Reshaping a minibinder against Naegleria prefoldin subunit 4

The surface covered by the binder lay near the N-terminus of Naegleria prefoldin subunit 4, along a helix that mixes hydrophobic side chains with polar and charged ones. It extended onto the loop preceding that helix and onto another near the C-terminus.

Target sequence: MLATKKQATTTTEDNTYQITWEDQKKINNFSRINVRFNELEREITDLKEELNKLNDASDEIFISDNISYVVGELFVEVNADQAEKLLDERKEKVKKDLKDRQKEFKDIENKMKELKANLYARFGSHINLEESK

Starting binder, 74 residues: SEEERERYEEMAREMVEKLIKEAEEFGLELTEDEKRELYKLVLFQIKAFPPDQRPSLFKYQLQELREQAKARSQ

The two are predicted to dock like this:
């Protein structure tokens, strides 16, 4: 007869916040976007660094007659014209990749801001969508 | 703390292993890239929600995998 009170008391004391299926869909969507946001930050940083290195290398080859170029595990001697052409081709690919990532990053940033606001409005202080330390 | 981070990572690995095994039972084989993405998703949600919400996480992640398996068979 009193077993139902015991069960009800246990449930009430847990203070469990119920996540609906629609809530879970939003959480999963935010999670995917958050993962992609962090990946894009790293990729953009890496591409900027590579572009800087390629610009430095272009400055160096202007005065050299023979330059060693690495293809896989092999060193290949090239002249300055060949080295400049290889560097220019690589620079253009890096620039294109960087532009594509920056465009995606802008779109992702906007979507993430909207979803974060919606999730905080729904869950308040019950969730933490910020990365700590 | 480093201990807390390691704990979260262990919990995510355990949950992902269970999700992969369950998915194989209904015919869904995840690629290595898909497994890595699932791990990142699970880890983020474990950190974002208090422990009492984590049983719901497994249930709904598994249901999404079931929907994915259905979509592939069509």
């Amino acid at each position: 007869m009193l077993a139902t009170k015991k069960q009800a008391t246990t449930t009430t004391e847990d203070n469990t916040y119920q996540i609906t299926w629609e809530d879970q869909k939003k959480i999963n969507n935010f999670s995917r976007i958050n993962v992609r946001f962090n990946e894009l930050e790293r990729e953009i940083t890496d591409l900027k660094e590579e572009l800087n290195k390629l610009n430095d290398a272009s400055d160096e080859i202007f005065i050299s007659d023979n330059i060693s170029y690495v293809v896989g595990e092999l060193f290949v001697e090239v002249n300055a014209d060949q080295a400049e052409k290889l560097l220019d081709e690589r620079k253009e690919k890096v620039k294109k990749d960087l532009k594509d990532r920056q465009k995606e990053f802008k779109d992702i940033e906007n979507k993430m801001k909207e979803l974060k606001a919606n999730l905080y409005a729904r869950f308040g202080s019950h969730i933490n969508l910020e990365e700590s330390k | 703390s480093e201990e807390e981070r390691e704990r979260y990572e262990e919990m995510a690995r355990e949950m992902v292993e269970k999700l992969i095994k369950e998915a194989e039972e209904f015919g869904l084989e995840l690629t290595e890239d898909e497994k890595r993405e699932l791990y990142k998703l699970v880890l983020f949600q474990i950190k974002a929600f208090p422990p009492d919400q984590r049983p719901s996480l497994f249930k709904y992640q598994l249901q999404e995998l079931r929907e994915q398996a259905k979509a592939r068979s069509q």

All structures and outcomes here were computed, and none was confirmed by experiment.

In the starting model, the binder's second helix laid L41, F44 and Q45 against the target helix, and F49 in the following loop reached a cluster of target isoleucines. Its third helix contributed Q53, Y60, Q61, Q63 and E64. Each round began from the running best, initially this design, and changes were carried forward only if they improved on it.

Round 1 tried F44→N/F49→T, and the predicted outcome was a loss of affinity. Binder F44 had rested on target F30, S31 and L129, and binder F49 on target I19, I27 and I127. The variant could not be placed reliably. Small polar side chains probably covered these largely hydrophobic patches poorly, though the two effects could not be separated.

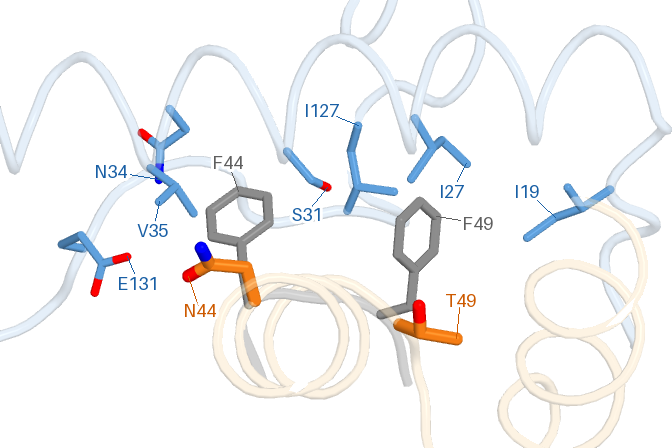
F44→N/F49→T laid onto the earlier pose, with old side chains gray, new ones orange, and target residues including I19, I27 and S31 blue. These views use one predicted model apiece and draw its polar contacts as dashes; the text follows the consensus of the predictions, so the two can differ.

In round 2, the binder with L41→Q/Q63→G was predicted to underperform the running best. Binder L41 had lain against target S31 and R32, and binder Q63 against target W21. No dependable pose emerged. Glycine removes the side chain and tends to loosen a helix, while glutamine makes a hydrophobic contact polar, so either could have hurt.

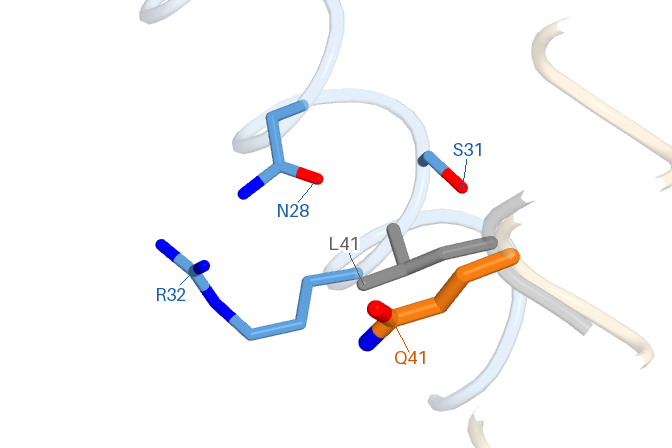
L41→Q beside target N28, S31 and R32.

With E37→K/F44→Y/Q45→Y/F49→Q applied in round 3, predicted binding was reduced. Binder Q45 had hydrogen-bonded to target Q24, N28 and S31, a network that a bulky tyrosine might disrupt. The changes also put a lysine near target R32 and made both phenylalanine sites more polar. The variant's placement was too uncertain to say which mattered.

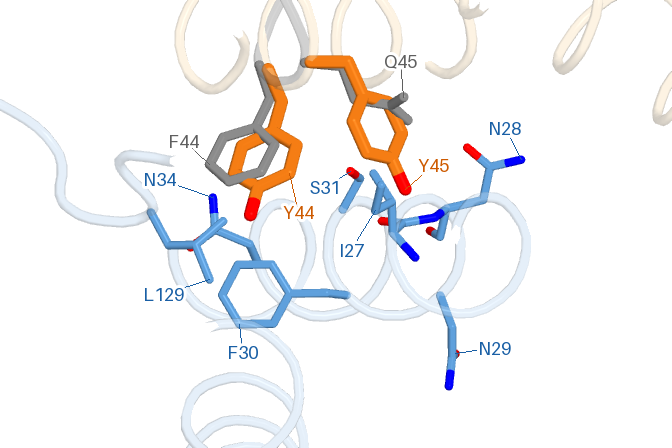
F44→Y/Q45→Y laid onto the earlier pose, near target I27, N28, F30 and S31.

The F49→Y/E64→P variant of round 4 was expected to bind more weakly. Binder E64 had formed a salt bridge with target R32 and a hydrogen bond with target N28. Proline may have distorted the third helix, and the tyrosine hydroxyl may have suited the isoleucine cluster poorly, but there was no trustworthy pose to check either idea.

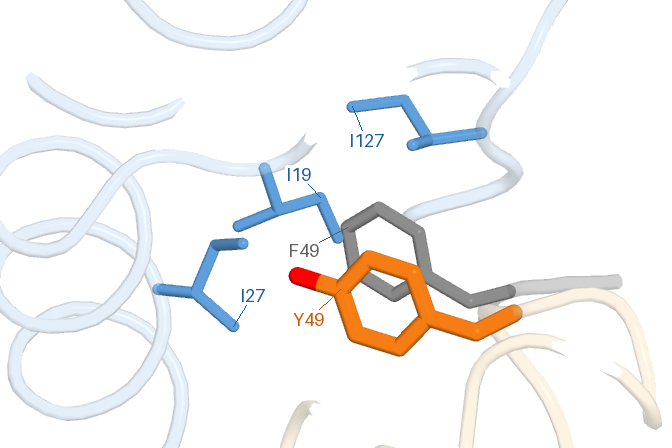
F49→Y among target I19, I27 and I127.

Round 5 modeled K40→E/L41→K/K47→R/A48→I, which appeared to impair binding. Binder K40 had paired with target E39, and binder L41 had touched target R32, so both replacements risked repulsion between like charges. Binder K47 had only grazed target E131, whereas the backbone of binder A48 had hydrogen-bonded to that of target N128. The new contacts remained unresolved.

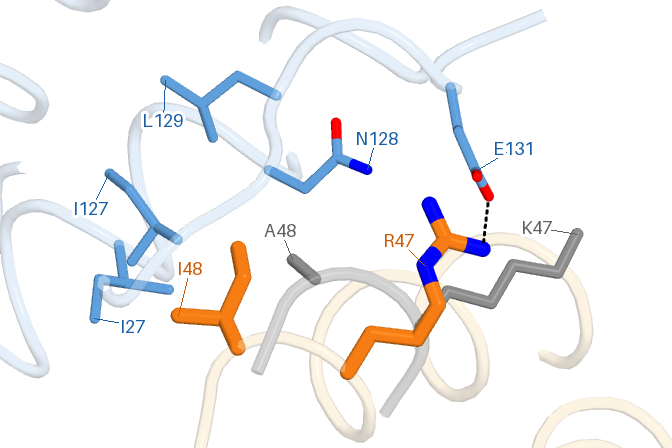
A48→I/K47→R near target I127, N128, L129 and E131.

For F44→L/Q45→L in round 6, the prediction was a loss of affinity. Leucine kept binder position 44 hydrophobic, but at 45 it could not make the side-chain hydrogen bonds that glutamine can offer target Q24, N28 and S31. That was a plausible cost, although the binder found no convincing position from which to judge it.

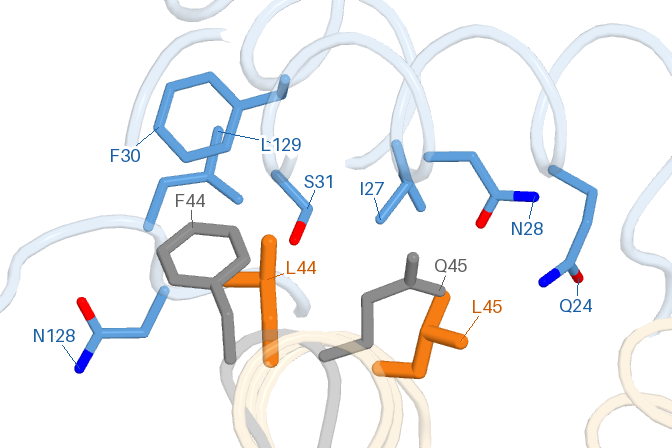
F44→L/Q45→L near target Q24, N28, F30, S31 and L129.

In round 7, the binder with F44→L/F49→V/L57→Y/Q61→F fell short of the running best in predicted binding. Both phenylalanines gave way to smaller side chains, while the third helix gained rings at L57, which had skimmed target Q24, and Q61, which had hydrogen-bonded to target N28. Thinner packing or the missing bond may have hurt, but the pose was indeterminate.

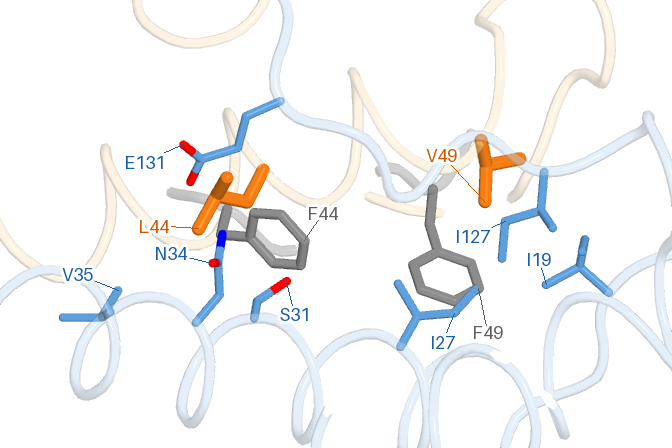
F44→L/F49→V near target I19, I27, S31 and I127.

With L41→D/A48→I in round 8, computed binding was reduced. Again the model could not settle on a placement. Aspartate would offer little of leucine's nonpolar surface to target S31 and R32, and a branched isoleucine might obstruct the close backbone approach to target N128.

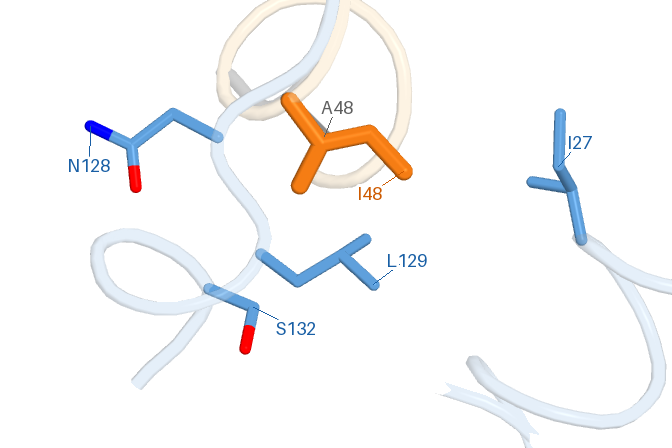
A48→I beside target I27, N128, L129 and S132.

The Q53→Y variant of round 9 was predicted to bind more strongly. Early in the third helix, the glutamine had touched target I19 and hydrogen-bonded to the backbone of target Y17. Tyrosine kept the I19 contact and both packed against and hydrogen-bonded to target Q24, suggesting that a ring with a polar tip suited this mixed surface. Elsewhere, binder Y60 gained contact with target K25 and N28, while binder E64 let go of N28. The change was carried forward.

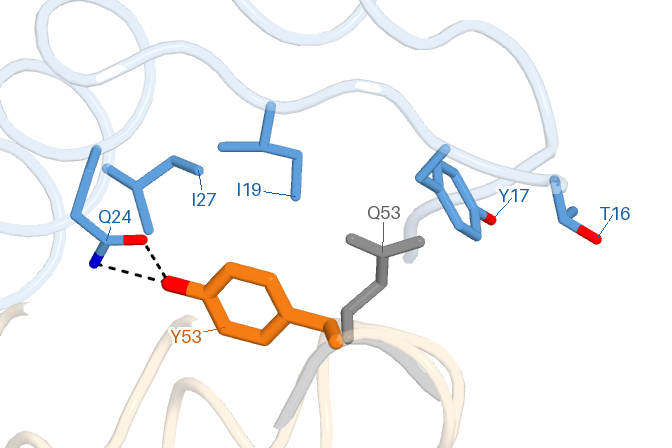
Q53→Y among target Y17, I19, Q24 and I27.

In round 10, the binder with E37→D/Y53→D was expected to underperform the running best. Binder position 37 had no stable target contact before or after. At 53, aspartate still touched target I19 but lost the packing and hydrogen bond with target Q24. Removing the ring was therefore the likelier cause, and a restored bond from binder E64 to target N28 evidently did not compensate.

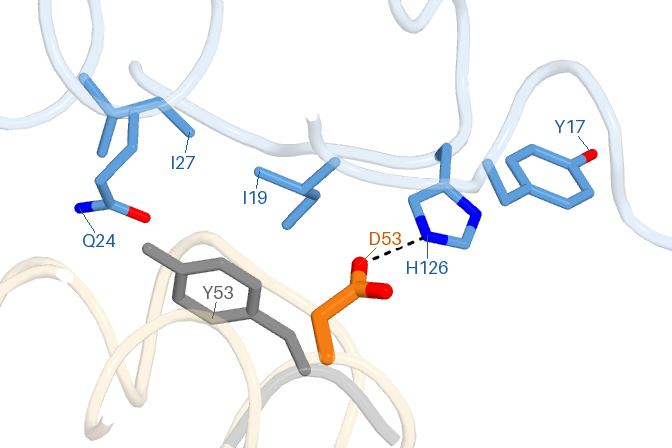
Y53→D near target Y17, I19, Q24 and H126.

Round 11 tried F44→Y/E64→L, and the predicted outcome was a gain of affinity. Binder Y44 kept the ring's contacts with target F30, S31 and N34, reached target E131, and exchanged packing on target L129 for a hydrogen bond to its backbone. Binder E64 had by now no lasting partner, and leucine only brushed target N28 and R32. The new bond or the removal of an idle charge may have helped. Both changes were kept.

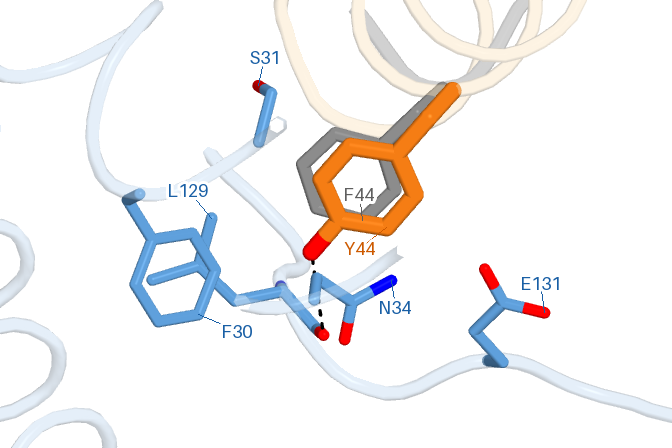
F44→Y beside target F30, S31, N34, L129 and E131.

In round 12, the binder with D52→E/Y60→A was predicted to outbind the running best. Binder D52 had made no consistent contact, whereas the longer glutamate reached target Y17. Binder Y60 had spread over target W21, Q24, K25 and N28, and alanine instead sat against target I19 and Q24. Losing that bulk may have let the binder reseat itself. Its E37 gained a salt bridge with target R32 and moved away from target E39, its F49 gained packing on target I19, and its L41 shifted from target S31 to N28, though its Y44 left target N34. Both changes went forward.

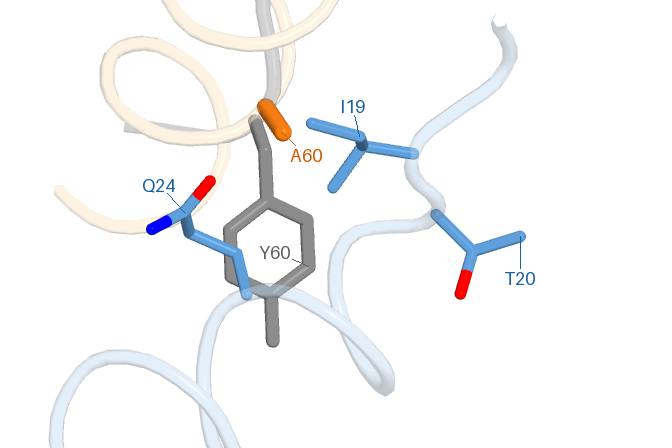
Y60→A near target I19, T20 and Q24, with the old binder laid onto the new pose.

With E6→A applied in round 13, predicted binding was about the same. This position in the binder's first helix had no steady hold on the target with either side chain, which presumably explained the indifference. The change was not kept.

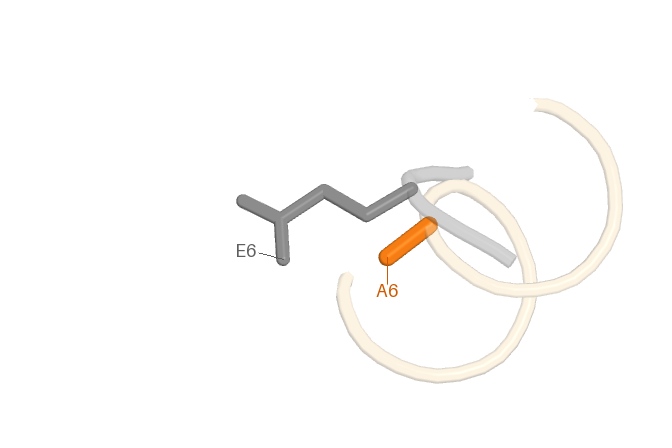
E6→A, with no target residue close enough to be drawn.

The E37→Y/Q63→F variant of round 14 was expected to bind far more weakly. Binder Y37 lay against target V35, giving up the salt bridge with target R32, while binder F63 touched target W21 just as glutamine had. Binder L41, Y44 and Q61 also lost packing on target R32, S31 and Q24, respectively. The charge pair may have helped seat the second helix, though its role was not isolated.

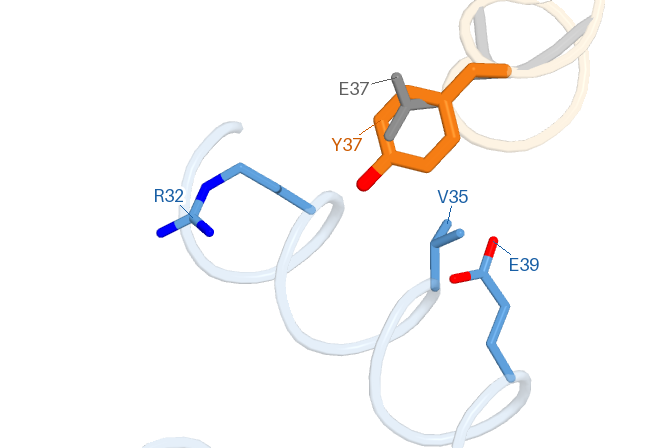
E37→Y near target R32, V35 and E39, with the old binder laid onto the new pose.

Round 15 modeled E52→G/Q61→N, which appeared to impair binding severely. Binder E52 had rested on target Y17, and binder Q61 had touched target Q24 and hydrogen-bonded to target N28. No credible pose remained. Glycine may have loosened the start of the third helix, and asparagine may have been too short to preserve the bond.

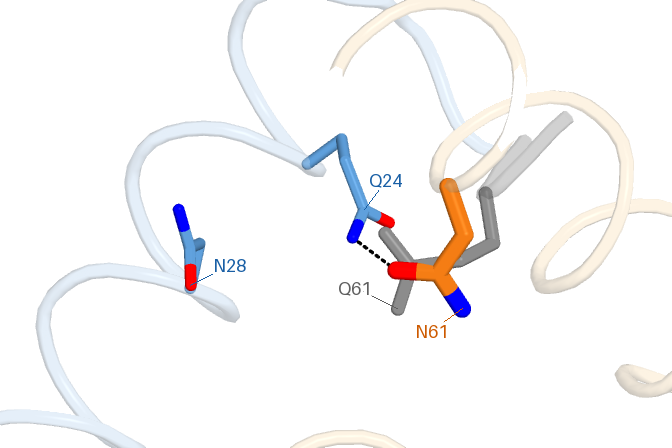
Q61→N beside target Q24 and N28.

For K40→T/Y44→F/Q45→S/S56→A in round 16, the prediction was a gain of affinity. Binder position 40 remained peripheral. Phenylalanine at 44 gave up the bond to the target L129 backbone but added target I27 to its packing, while serine at 45 left I27 and still hydrogen-bonded to target Q24. The smaller neighbor may have made room for the ring. Binder A56 stayed against target I19, without serine's bond to that backbone or its contact with target Q18. Binder Y53 also gained hydrogen bonds to target H126 and the backbone of target T16, and binder L57 reached I19. All four changes were carried forward, their individual shares unknown.

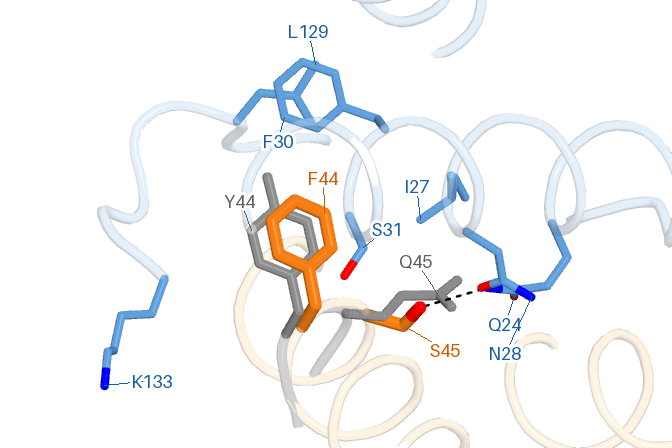
Y44→F/Q45→S near target Q24, I27, F30, S31 and L129.

In round 17, the binder with F44→D/E52→D/A56→F/L64→A fell far below the running best in predicted binding. Binder D44 hydrogen-bonded to target N28 and S31 but abandoned target I27, F30 and L129. Binder D52 scarcely reached target Y17, and binder F56 lay on Y17 instead of I19. Binder L64 had come to cover target W21, Q24 and K25, of which alanine retained only W21. The salt bridge to target R32 also went, as did the contacts of binder P50 with target H126 and binder Q63 with W21. The widespread loss of packing probably outweighed the new bonds.

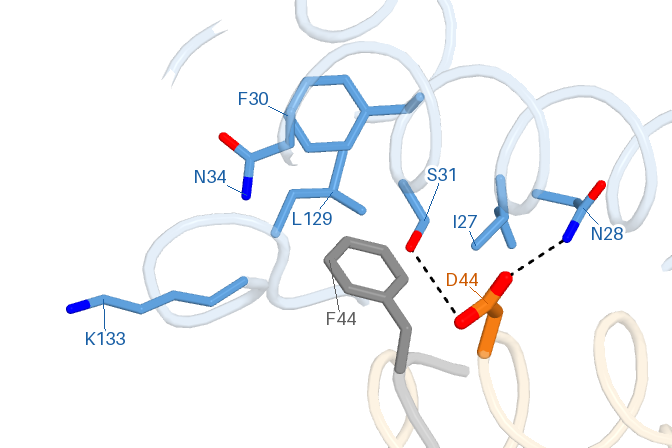
F44→D among target I27, N28, F30, S31 and L129.

With T40→F/F44→S applied in round 18, computed binding was roughly maintained. Serine at 44 left the hydrophobic patch and only grazed target S31, while phenylalanine at 40 settled on target S31 and V35, which threonine had merely brushed. Binder A56 gained contact with target Q18, and binder Y53 lost its bond to target T16. The new ring, one helical turn away, may have offset the old one, though the contacts did not fully explain the tolerance. Neither change was kept.

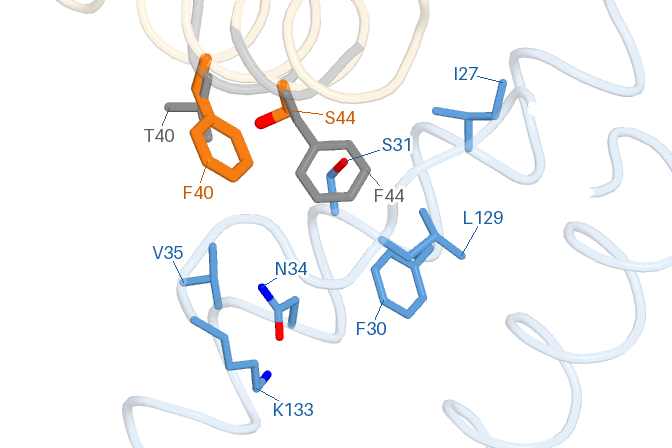
F44→S/T40→F near target I27, F30, S31, V35 and L129.

The best design overall was the one from round 16, with a confidently modeled interface and far better predicted binding than the start. Its net changes were K40→T/Q45→S/D52→E/Q53→Y/S56→A/Y60→A/E64→L.

Final binder: SEEERERYEEMAREMVEKLIKEAEEFGLELTEDEKRELYTLVLFSIKAFPPEYRPALFKAQLQLLREQAKARSQ

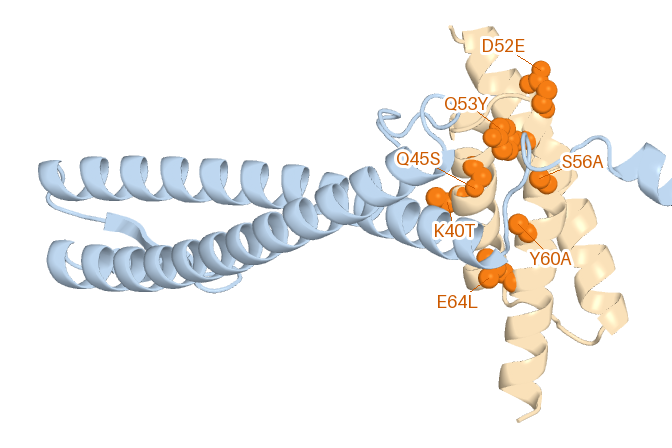
The final complex, with the target pale blue, the binder pale orange, and side chains that differ from the start as orange spheres.

The predictions favored a binder that covered the target's hydrophobic patches with aromatic rings: F44 on target I27, F30 and L129, F49 among target I19, I27, F123 and I127, and Y53 between the two target loops, where it could also hydrogen-bond. Only the tyrosine's benefit was shown by a single change. The favored design paired these with small side chains at binder 45, 48, 56 and 60 and leucines at 41, 57 and 64. Binder S45 and Q61 supplied hydrogen bonds to target Q24 and N28, and glutamates at binder 37 and 52 met target R32 and Y17.

Mostly on the evidence of combined changes, the predictions argued against replacing binder F49, making 41 polar, enlarging 45 or 48, giving up the salt bridge from 37, or putting glycine or proline in the third helix. Position 44 accepted phenylalanine or tyrosine, and lost its ring without a predicted penalty only when another was added at 40.